Swapping residues in a nanobody against an ArsR family regulator

The target is a DNA-binding transcriptional regulator of the ArsR family, from Actinomycetes.

Target sequence: MTADRAFDALADEVRREILSVLARHGECSAGDIAAKVGRVGRTTVSSHLRVLRTSGVVAERKAGRNRYYSLDSAGPARDALTFLQELFQSSLTELKTTAETTPAEPLPKHSGKAG

Starting nanobody, numbered sequentially like the target: QVQLVESGGGLVQAGDSLRLSCAASGRTFSKDLMGWFRQALGKEREFVAVISGSGRGTYYTDSVKGRFTISRDNAKNTVYLQMNSLKPEDTAVYYCARLDESYVLYATRPEYYNYWGQGTQVTVSS

This is the structural model for those sequences.
Amino acid sequence: MTADRAFDALADEVRREILSVLARHGECSAGDIAAKVGRVGRTTVSSHLRVLRTSGVVAERKAGRNRYYSLDSAGPARDALTFLQELFQSSLTELKTTAETTPAEPLPKHSGKAG
Amino acid sequence: QVQLVESGGGLVQAGDSLRLSCAASGRTFSKDLMGWFRQALGKEREFVAVISGSGRGTYYTDSVKGRFTISRDNAKNTVYLQMNSLKPEDTAVYYCARLDESYVLYATRPEYYNYWGQGTQVTVSS
């Protein structure tokens, strides 16, 4: 289920920052992304890029020994990305701001309490 | 207090249509995302559709795209699921659920929805 993988890929704060970098700067190497994100190392960025690529959110282009990454706006995550853009009425770069306010743990469930 | 009440379920034949309604009570309905989930006998609850607070953003699981339409009427505090071209595979209990806007990135994940209705049965015979 490609759509569920796309939302799962976006649940992580570092992955959202990576997407913000790609939205702003276009195609980047993992090193470029690590330098721009700044708070995690290259190995961590590479691990997140693998998740983003596997989920269909990010495309990879090989040029010799170098690997470059970009947003895959025509890929299997297109519908999820479109929904998020419509929700925020802005570019994907604003996903970083929303993500910084989203708690990692679910709220307690409620099933229609009698009041 | 927030309560969600689904209605409109029933027994229909394959190819038929049904419209589910979810009446919501409580404050701040128009800011929250509303979702539909379903649970077939012996299976996990699964995501069907979600609609943004404004009603402009919608998202669907792949198996219902083109057949189901989620909508909302904020004046009536009601969410709808129009289900067309029903298949036996759509047989399930359908649940309406409410997601705080701060959790929008988790819209397909049932564990992040904090209010749930009791469900309405939809049965599609072949």

Every structure and binding outcome here is a computed prediction, with no experimental measurement behind it.

The first trial swaps the binder's tyrosine 59 to arginine, tyrosine 106 to glycine and asparagine 114 to threonine. Tyr59, in CDR2, lies against target Ala3, Phe7, Asp79, Ala80 and Phe83. In CDR3, Tyr106 touches target Thr102, and Asn114 meets target Leu107 and His110. If we introduce these swaps, the prediction is looser binding. No reliable pose emerges, so the cause is uncertain, though losing two aromatic rings could be costly. The starting design remains the running best.

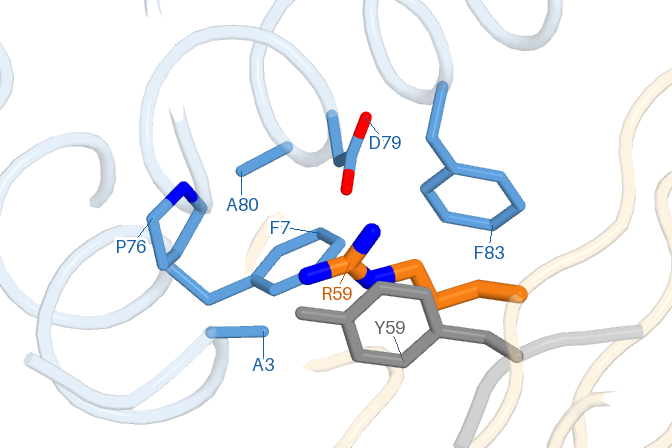
Tyrosine 59 to arginine near target Phe7, Asp79 and Phe83, with the old side chain gray, the new one orange and target residues blue. Dashes in these pictures mark polar contacts in a single prediction; the description keeps to bonds found in a majority of the models.

The second trial swaps CDR3 alanine 107, which grazes target Phe7, to tyrosine. Taken alone, this variant may well bind less tightly than the running best, the model suggests, and we set it aside. Its placement is uncertain, but the large ring perhaps finds too little room.

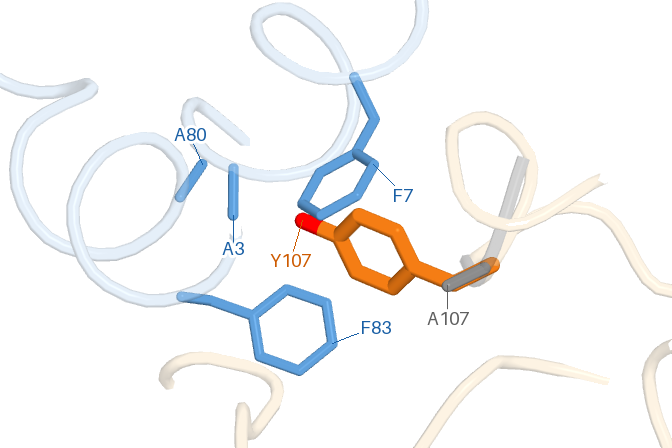
Alanine 107 to tyrosine, laid onto the earlier pose near target Phe7 and Phe83.

The third trial swaps serine 102 to arginine, leucine 105 to phenylalanine and asparagine 114 to aspartate, all in CDR3. Ser102 hydrogen-bonds through its backbone to target Thr102, Leu105 rests on target Arg16, Leu84 and Ala99, and Asn114 touches target Leu107 and pairs backbones with His110. This variant is a keeper, predicted to bind far better, and becomes the running best. Arg102 and Asp114 preserve the backbone bonds, while Phe105 additionally reaches target Leu10, Leu19 and Thr98. Better filling of this largely hydrophobic pocket is a plausible reason, although the swaps share the credit.

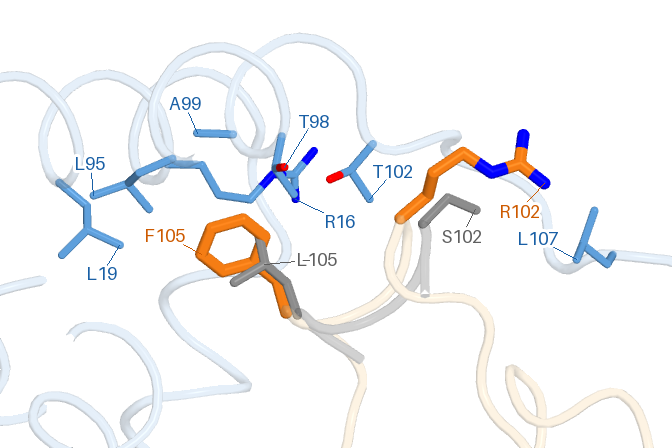
Leucine 105 to phenylalanine and serine 102 to arginine, with target Arg16, Leu19, Thr98, Ala99 and Thr102.

The fourth trial swaps tyrosine 59 to glycine, aspartate 100 to proline and valine 104 to isoleucine. Tyr59 covers the patch around target Phe7 and Phe83; in CDR3, Asp100 touches target Leu107 and Val104 meets target Phe83, Leu87 and Phe88. With these swaps we expect much looser binding, so none is kept. The model cannot settle on a pose. Glycine removes a broad packing surface and proline may distort the loop, so the milder isoleucine swap cannot be judged.

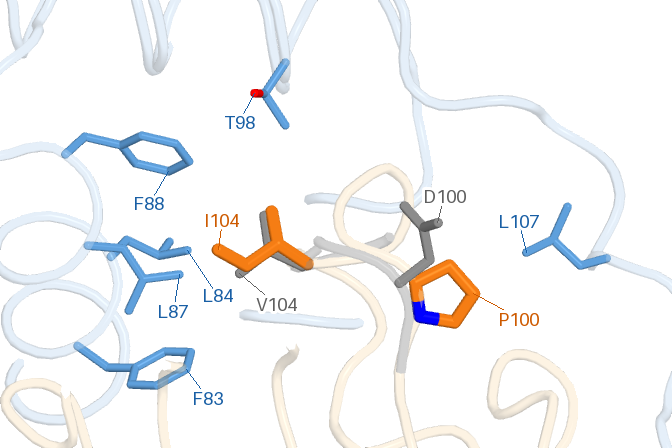
Valine 104 to isoleucine and aspartate 100 to proline, laid onto the earlier pose near target Phe83, Leu87, Phe88 and Leu107.

The fifth trial swaps glycine 57 to serine in CDR2, and tyrosine 103 to leucine and glutamate 111 to tyrosine in CDR3. Gly57 skims target Phe83 and Glu86. Tyr103 lies along target Pro103, Pro106 and Leu107 and hydrogen-bonds to that loop's backbone at Glu105, while Glu111's backbone bonds to target Lys109. This variant is predicted to bind less tightly than the running best, which stands. The pose shifts: Ser57 bonds to target Glu86 and Tyr111 meets target Glu105 and Pro106, but Leu103 only brushes target Thr101. Losing the tyrosine's hold may outweigh the gains.

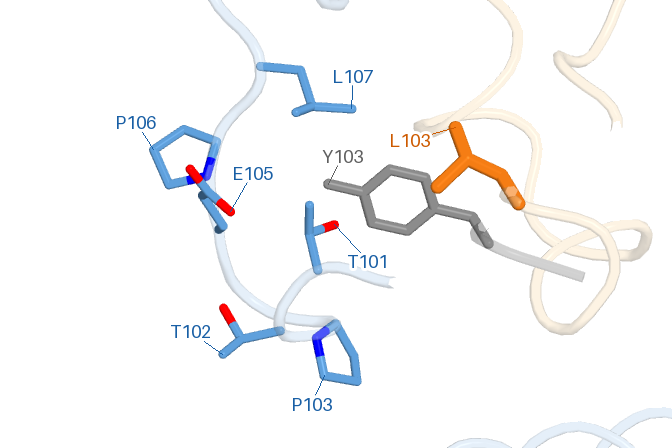
Tyrosine 103 to leucine, with target Thr101, Pro103, Glu105, Pro106 and Leu107.

The sixth trial swaps alanine 107, still in slight contact with target Phe7, to valine. This variant is predicted to bind better and becomes the running best. Val107 nestles against both Phe7 and Phe83 of the target, and binder Tyr59 moves its hydrogen bond from target Ala3 to Asp4. A small branched side chain seems to fill a gap that alanine leaves open and tyrosine would overfill.

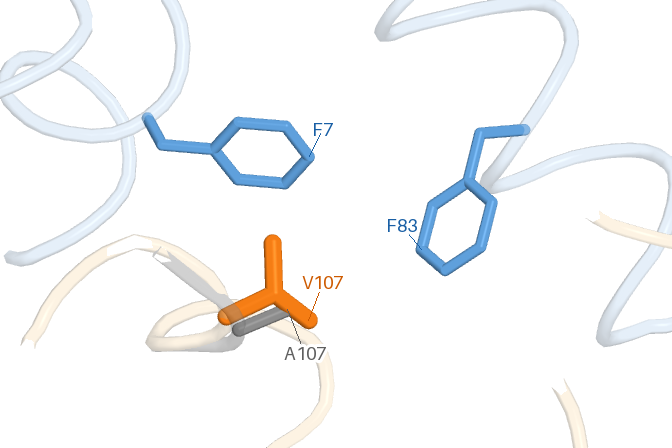
Alanine 107 to valine beside target Phe7 and Phe83.

The seventh trial swaps threonine 28, a CDR1 residue with no lasting target contact, to asparagine. If we introduce it, predicted binding holds about steady, and the running best is unchanged. Asn28 also stays clear of the target, which probably explains the indifference.

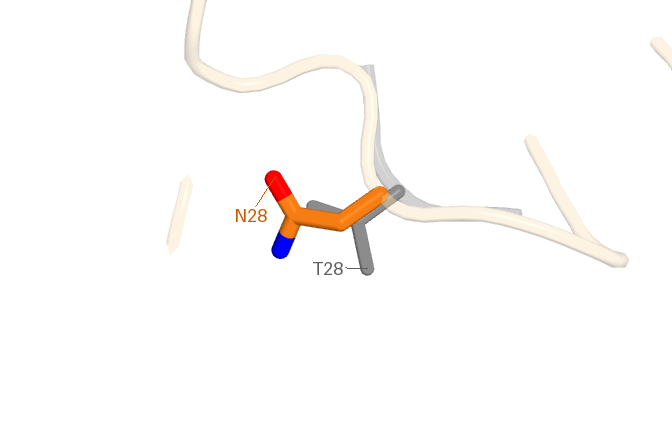
Threonine 28 to asparagine, with no target residue near enough to draw.

The eighth trial swaps arginine 56 to lysine in CDR2, and tyrosine 106 to leucine and tyrosine 112 to aspartate in CDR3. Arg56 forms a salt bridge with target Glu86. Tyr106 touches target Thr102 and hydrogen-bonds to target Arg16 and the Ala11 backbone, while Tyr112 rests on target Pro106 and bonds to the Ala104 backbone. This variant is expected to bind far less tightly than the running best and is discarded. No dependable pose appears. Lysine keeps the charge, so suspicion falls more on the lost tyrosines, whose rings and hydroxyls combine packing with hydrogen bonding.

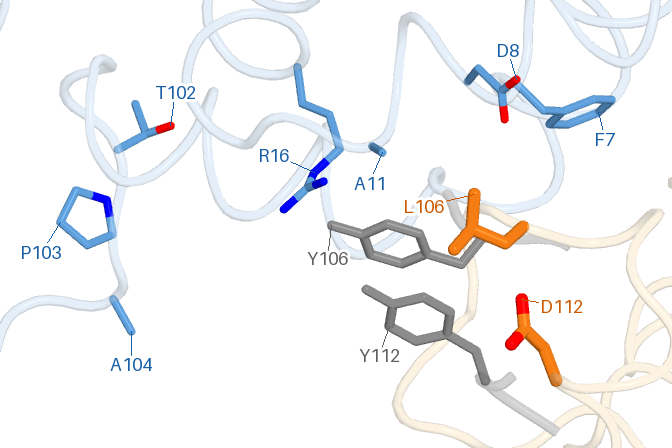
Tyrosine 106 to leucine and tyrosine 112 to aspartate, with target Ala11, Arg16, Thr102 and Ala104.

The ninth trial swaps arginine 102 to serine, tyrosine 103 to phenylalanine and phenylalanine 105 to leucine. Arg102 holds target Thr102 and Pro103, Tyr103 follows the same target loop, and Phe105 fills the pocket by target Leu19. This variant is one to drop, predicted to bind far worse. Ser102 loses steady contact, Phe103 hardly reaches target Leu107, and Leu105 meets target Arg16, Leu84 and Leu95 but misses Leu10, Leu19, Thr98 and Ala99. The missing hydroxyl and emptier pocket could both contribute.

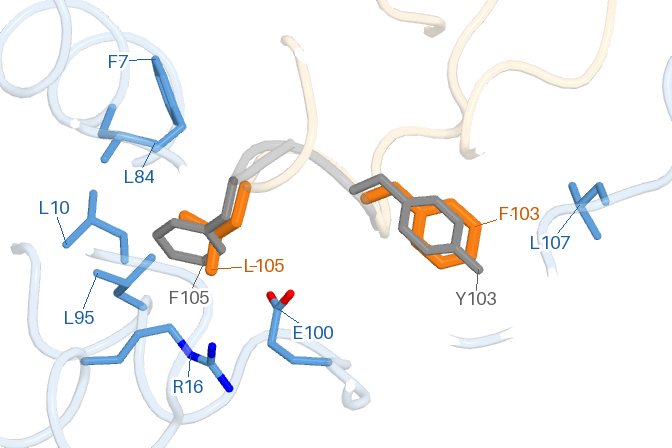
Phenylalanine 105 to leucine and tyrosine 103 to phenylalanine, with target Leu10, Arg16, Leu84, Leu95 and Leu107.

The tenth trial swaps serine 52 to methionine, glycine 57 to phenylalanine and aspartate 100 to tyrosine. In CDR2, Ser52 and Gly57 lightly touch the target helix around Phe83, while Asp100 meets target Leu107. With these swaps the model predicts much looser binding, so the running best stays. There is no trustworthy pose to inspect, but each swap adds bulk, making crowding a reasonable guess.

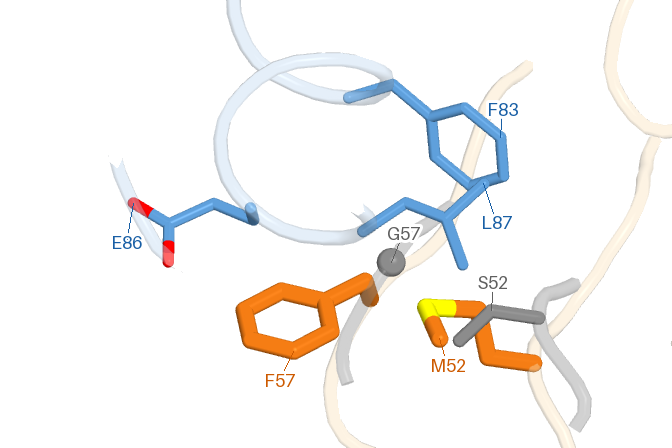
Glycine 57 to phenylalanine and serine 52 to methionine near target Phe83, Glu86 and Leu87.

The eleventh trial swaps glycine 57 to asparagine, tyrosine 103 to leucine and phenylalanine 105 to leucine. Gly57 skims target Phe83 and Glu86, Tyr103 grips the target's proline-rich loop, and Phe105 occupies its pocket. This variant is expected to bind far less tightly than the running best and is left behind. Asn57 gains contact with target Phe83, Glu86 and Leu87, but the pose moves and binder Arg56 loses its salt bridge. Leu103 touches only target Thr102, and Leu105 covers less of the pocket, again suggesting that the aromatic rings matter.

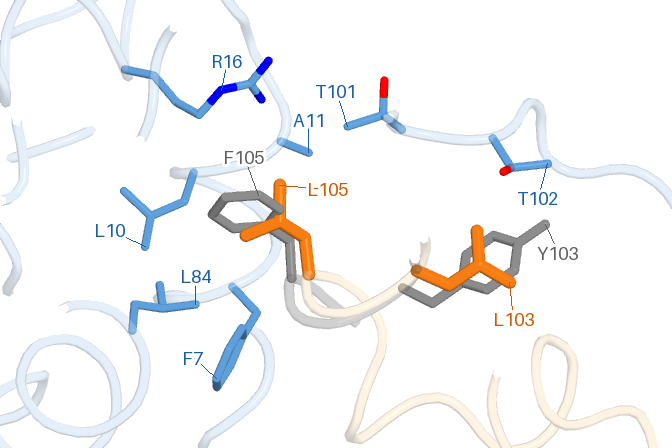
Phenylalanine 105 to leucine and tyrosine 103 to leucine, with target Leu10, Arg16, Leu84 and Thr102.

The twelfth trial swaps threonine 28 to asparagine, threonine 58 to leucine and glutamate 101 to methionine. Thr58, in CDR2, grazes target Phe83, and neither Thr28 nor CDR3's Glu101 has a steady contact. This variant is a keeper, predicted to bind better, and all its swaps enter the running best. Asn28 and Leu58 change little, whereas Met101 settles onto target Leu87 and Phe88, and binder Ser52 regains contact with target Leu87. Trading a charge for a flexible nonpolar chain beside that patch is the likeliest explanation, though it is not tested alone.

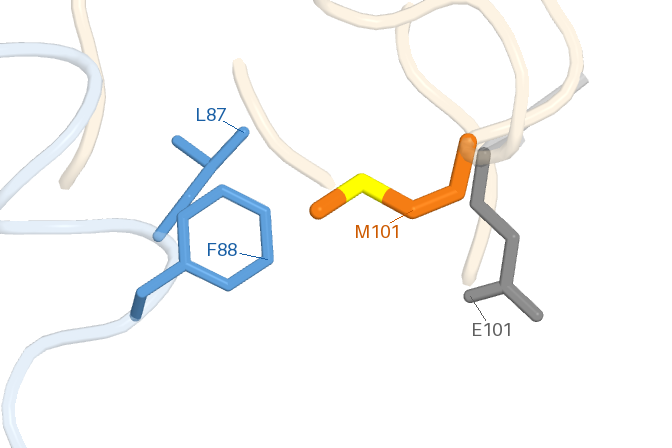
Glutamate 101 to methionine beside target Leu87 and Phe88.

The thirteenth trial swaps CDR3 tyrosine 113, whose backbone hydrogen-bonds to target Lys109, to aspartate. If we introduce it, we can expect much looser binding, and it is rejected. No clear pose results. A backbone contact does not explain such a loss; perhaps the ring supports the shape of CDR3.

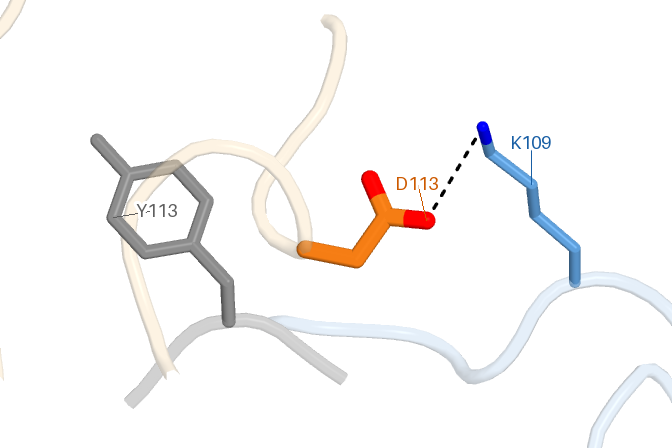
Tyrosine 113 to aspartate near target Lys109.

The fourteenth trial swaps tyrosine 103 to lysine, tyrosine 106 to aspartate and tyrosine 115 to proline, all in CDR3. Tyr103 lines the target loop from Pro103 to Leu107, Tyr106 engages target Ala11, Arg16 and Thr102, and Tyr115 leans on target His110. This variant is predicted to bind far less tightly than the running best and is not kept. Its pose is unresolved, but charged side chains and proline are probably poor substitutes for broad rings.

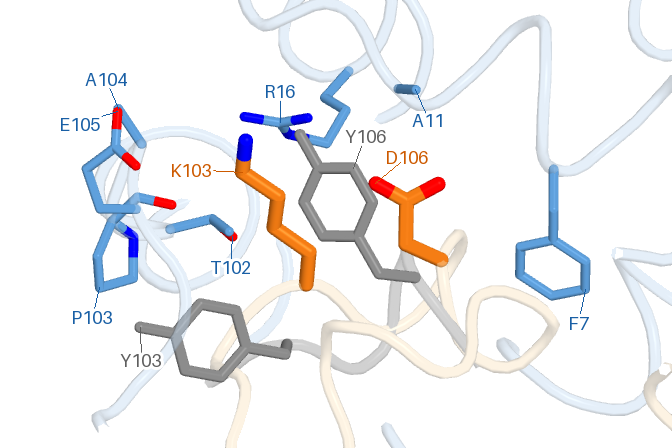
Tyrosine 103 to lysine and tyrosine 106 to aspartate, laid onto the earlier pose near target Ala11, Arg16, Pro103 and Glu105.

The fifteenth trial swaps valine 107, seated against target Phe7 and Phe83, to alanine. This variant is one to drop, predicted to bind worse. Ala107 scarcely reaches target Phe7, supporting the idea that valine fills a gap.

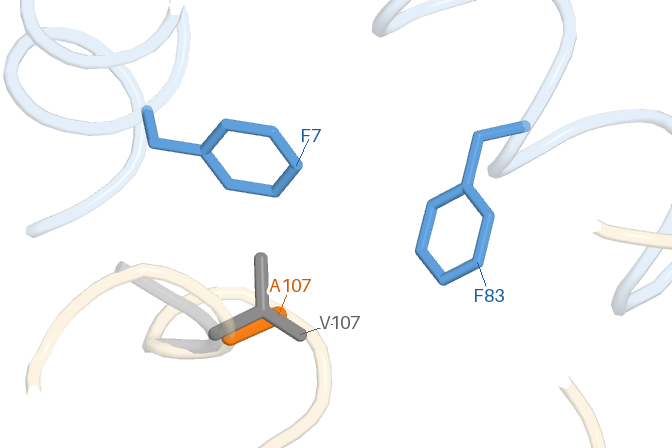
Valine 107 to alanine beside target Phe7 and Phe83.

The overall best comes from the twelfth trial and is predicted to bind far better than the start, with a confidently modelled interface. It carries Asn28, Leu58, Met101, Arg102, Phe105, Val107 and Asp114.

Final sequence: QVQLVESGGGLVQAGDSLRLSCAASGRNFSKDLMGWFRQALGKEREFVAVISGSGRGLYYTDSVKGRFTISRDNAKNTVYLQMNSLKPEDTAVYYCARLDMRYVFYVTRPEYYDYWGQGTQVTVSS

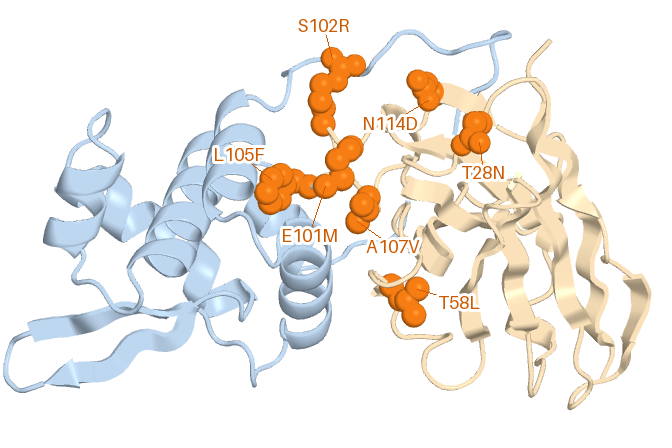
The final complex, with the target pale blue, the binder pale orange and the changed side chains as orange spheres.

The predictions favor a binder that covers the target's hydrophobic helical surface, mainly with CDR3. The clearest case is valine at binder position 107, against target Phe7 and Phe83. Grouped swaps also point to phenylalanine at 105 for the pocket around target Leu10, Leu19 and Leu84, and methionine at 101, alongside Val104, for target Leu87 and Phe88. They support keeping binder Tyr59, Tyr103 and Tyr106, which both pack and hydrogen-bond. Binder Arg102, Tyr113 and Asp114 hold the target's C-terminal loop through backbone bonds, while binder Lys65 and Arg109 form untested salt bridges with target Asp79 and Asp8.

The predictions disfavor alanine or tyrosine at binder position 107 and aspartate at 113. Less certainly, since these swaps come in groups, they argue against removing the interface's aromatic rings, adding bulk at 52, 57 and 100, or putting proline into CDR3.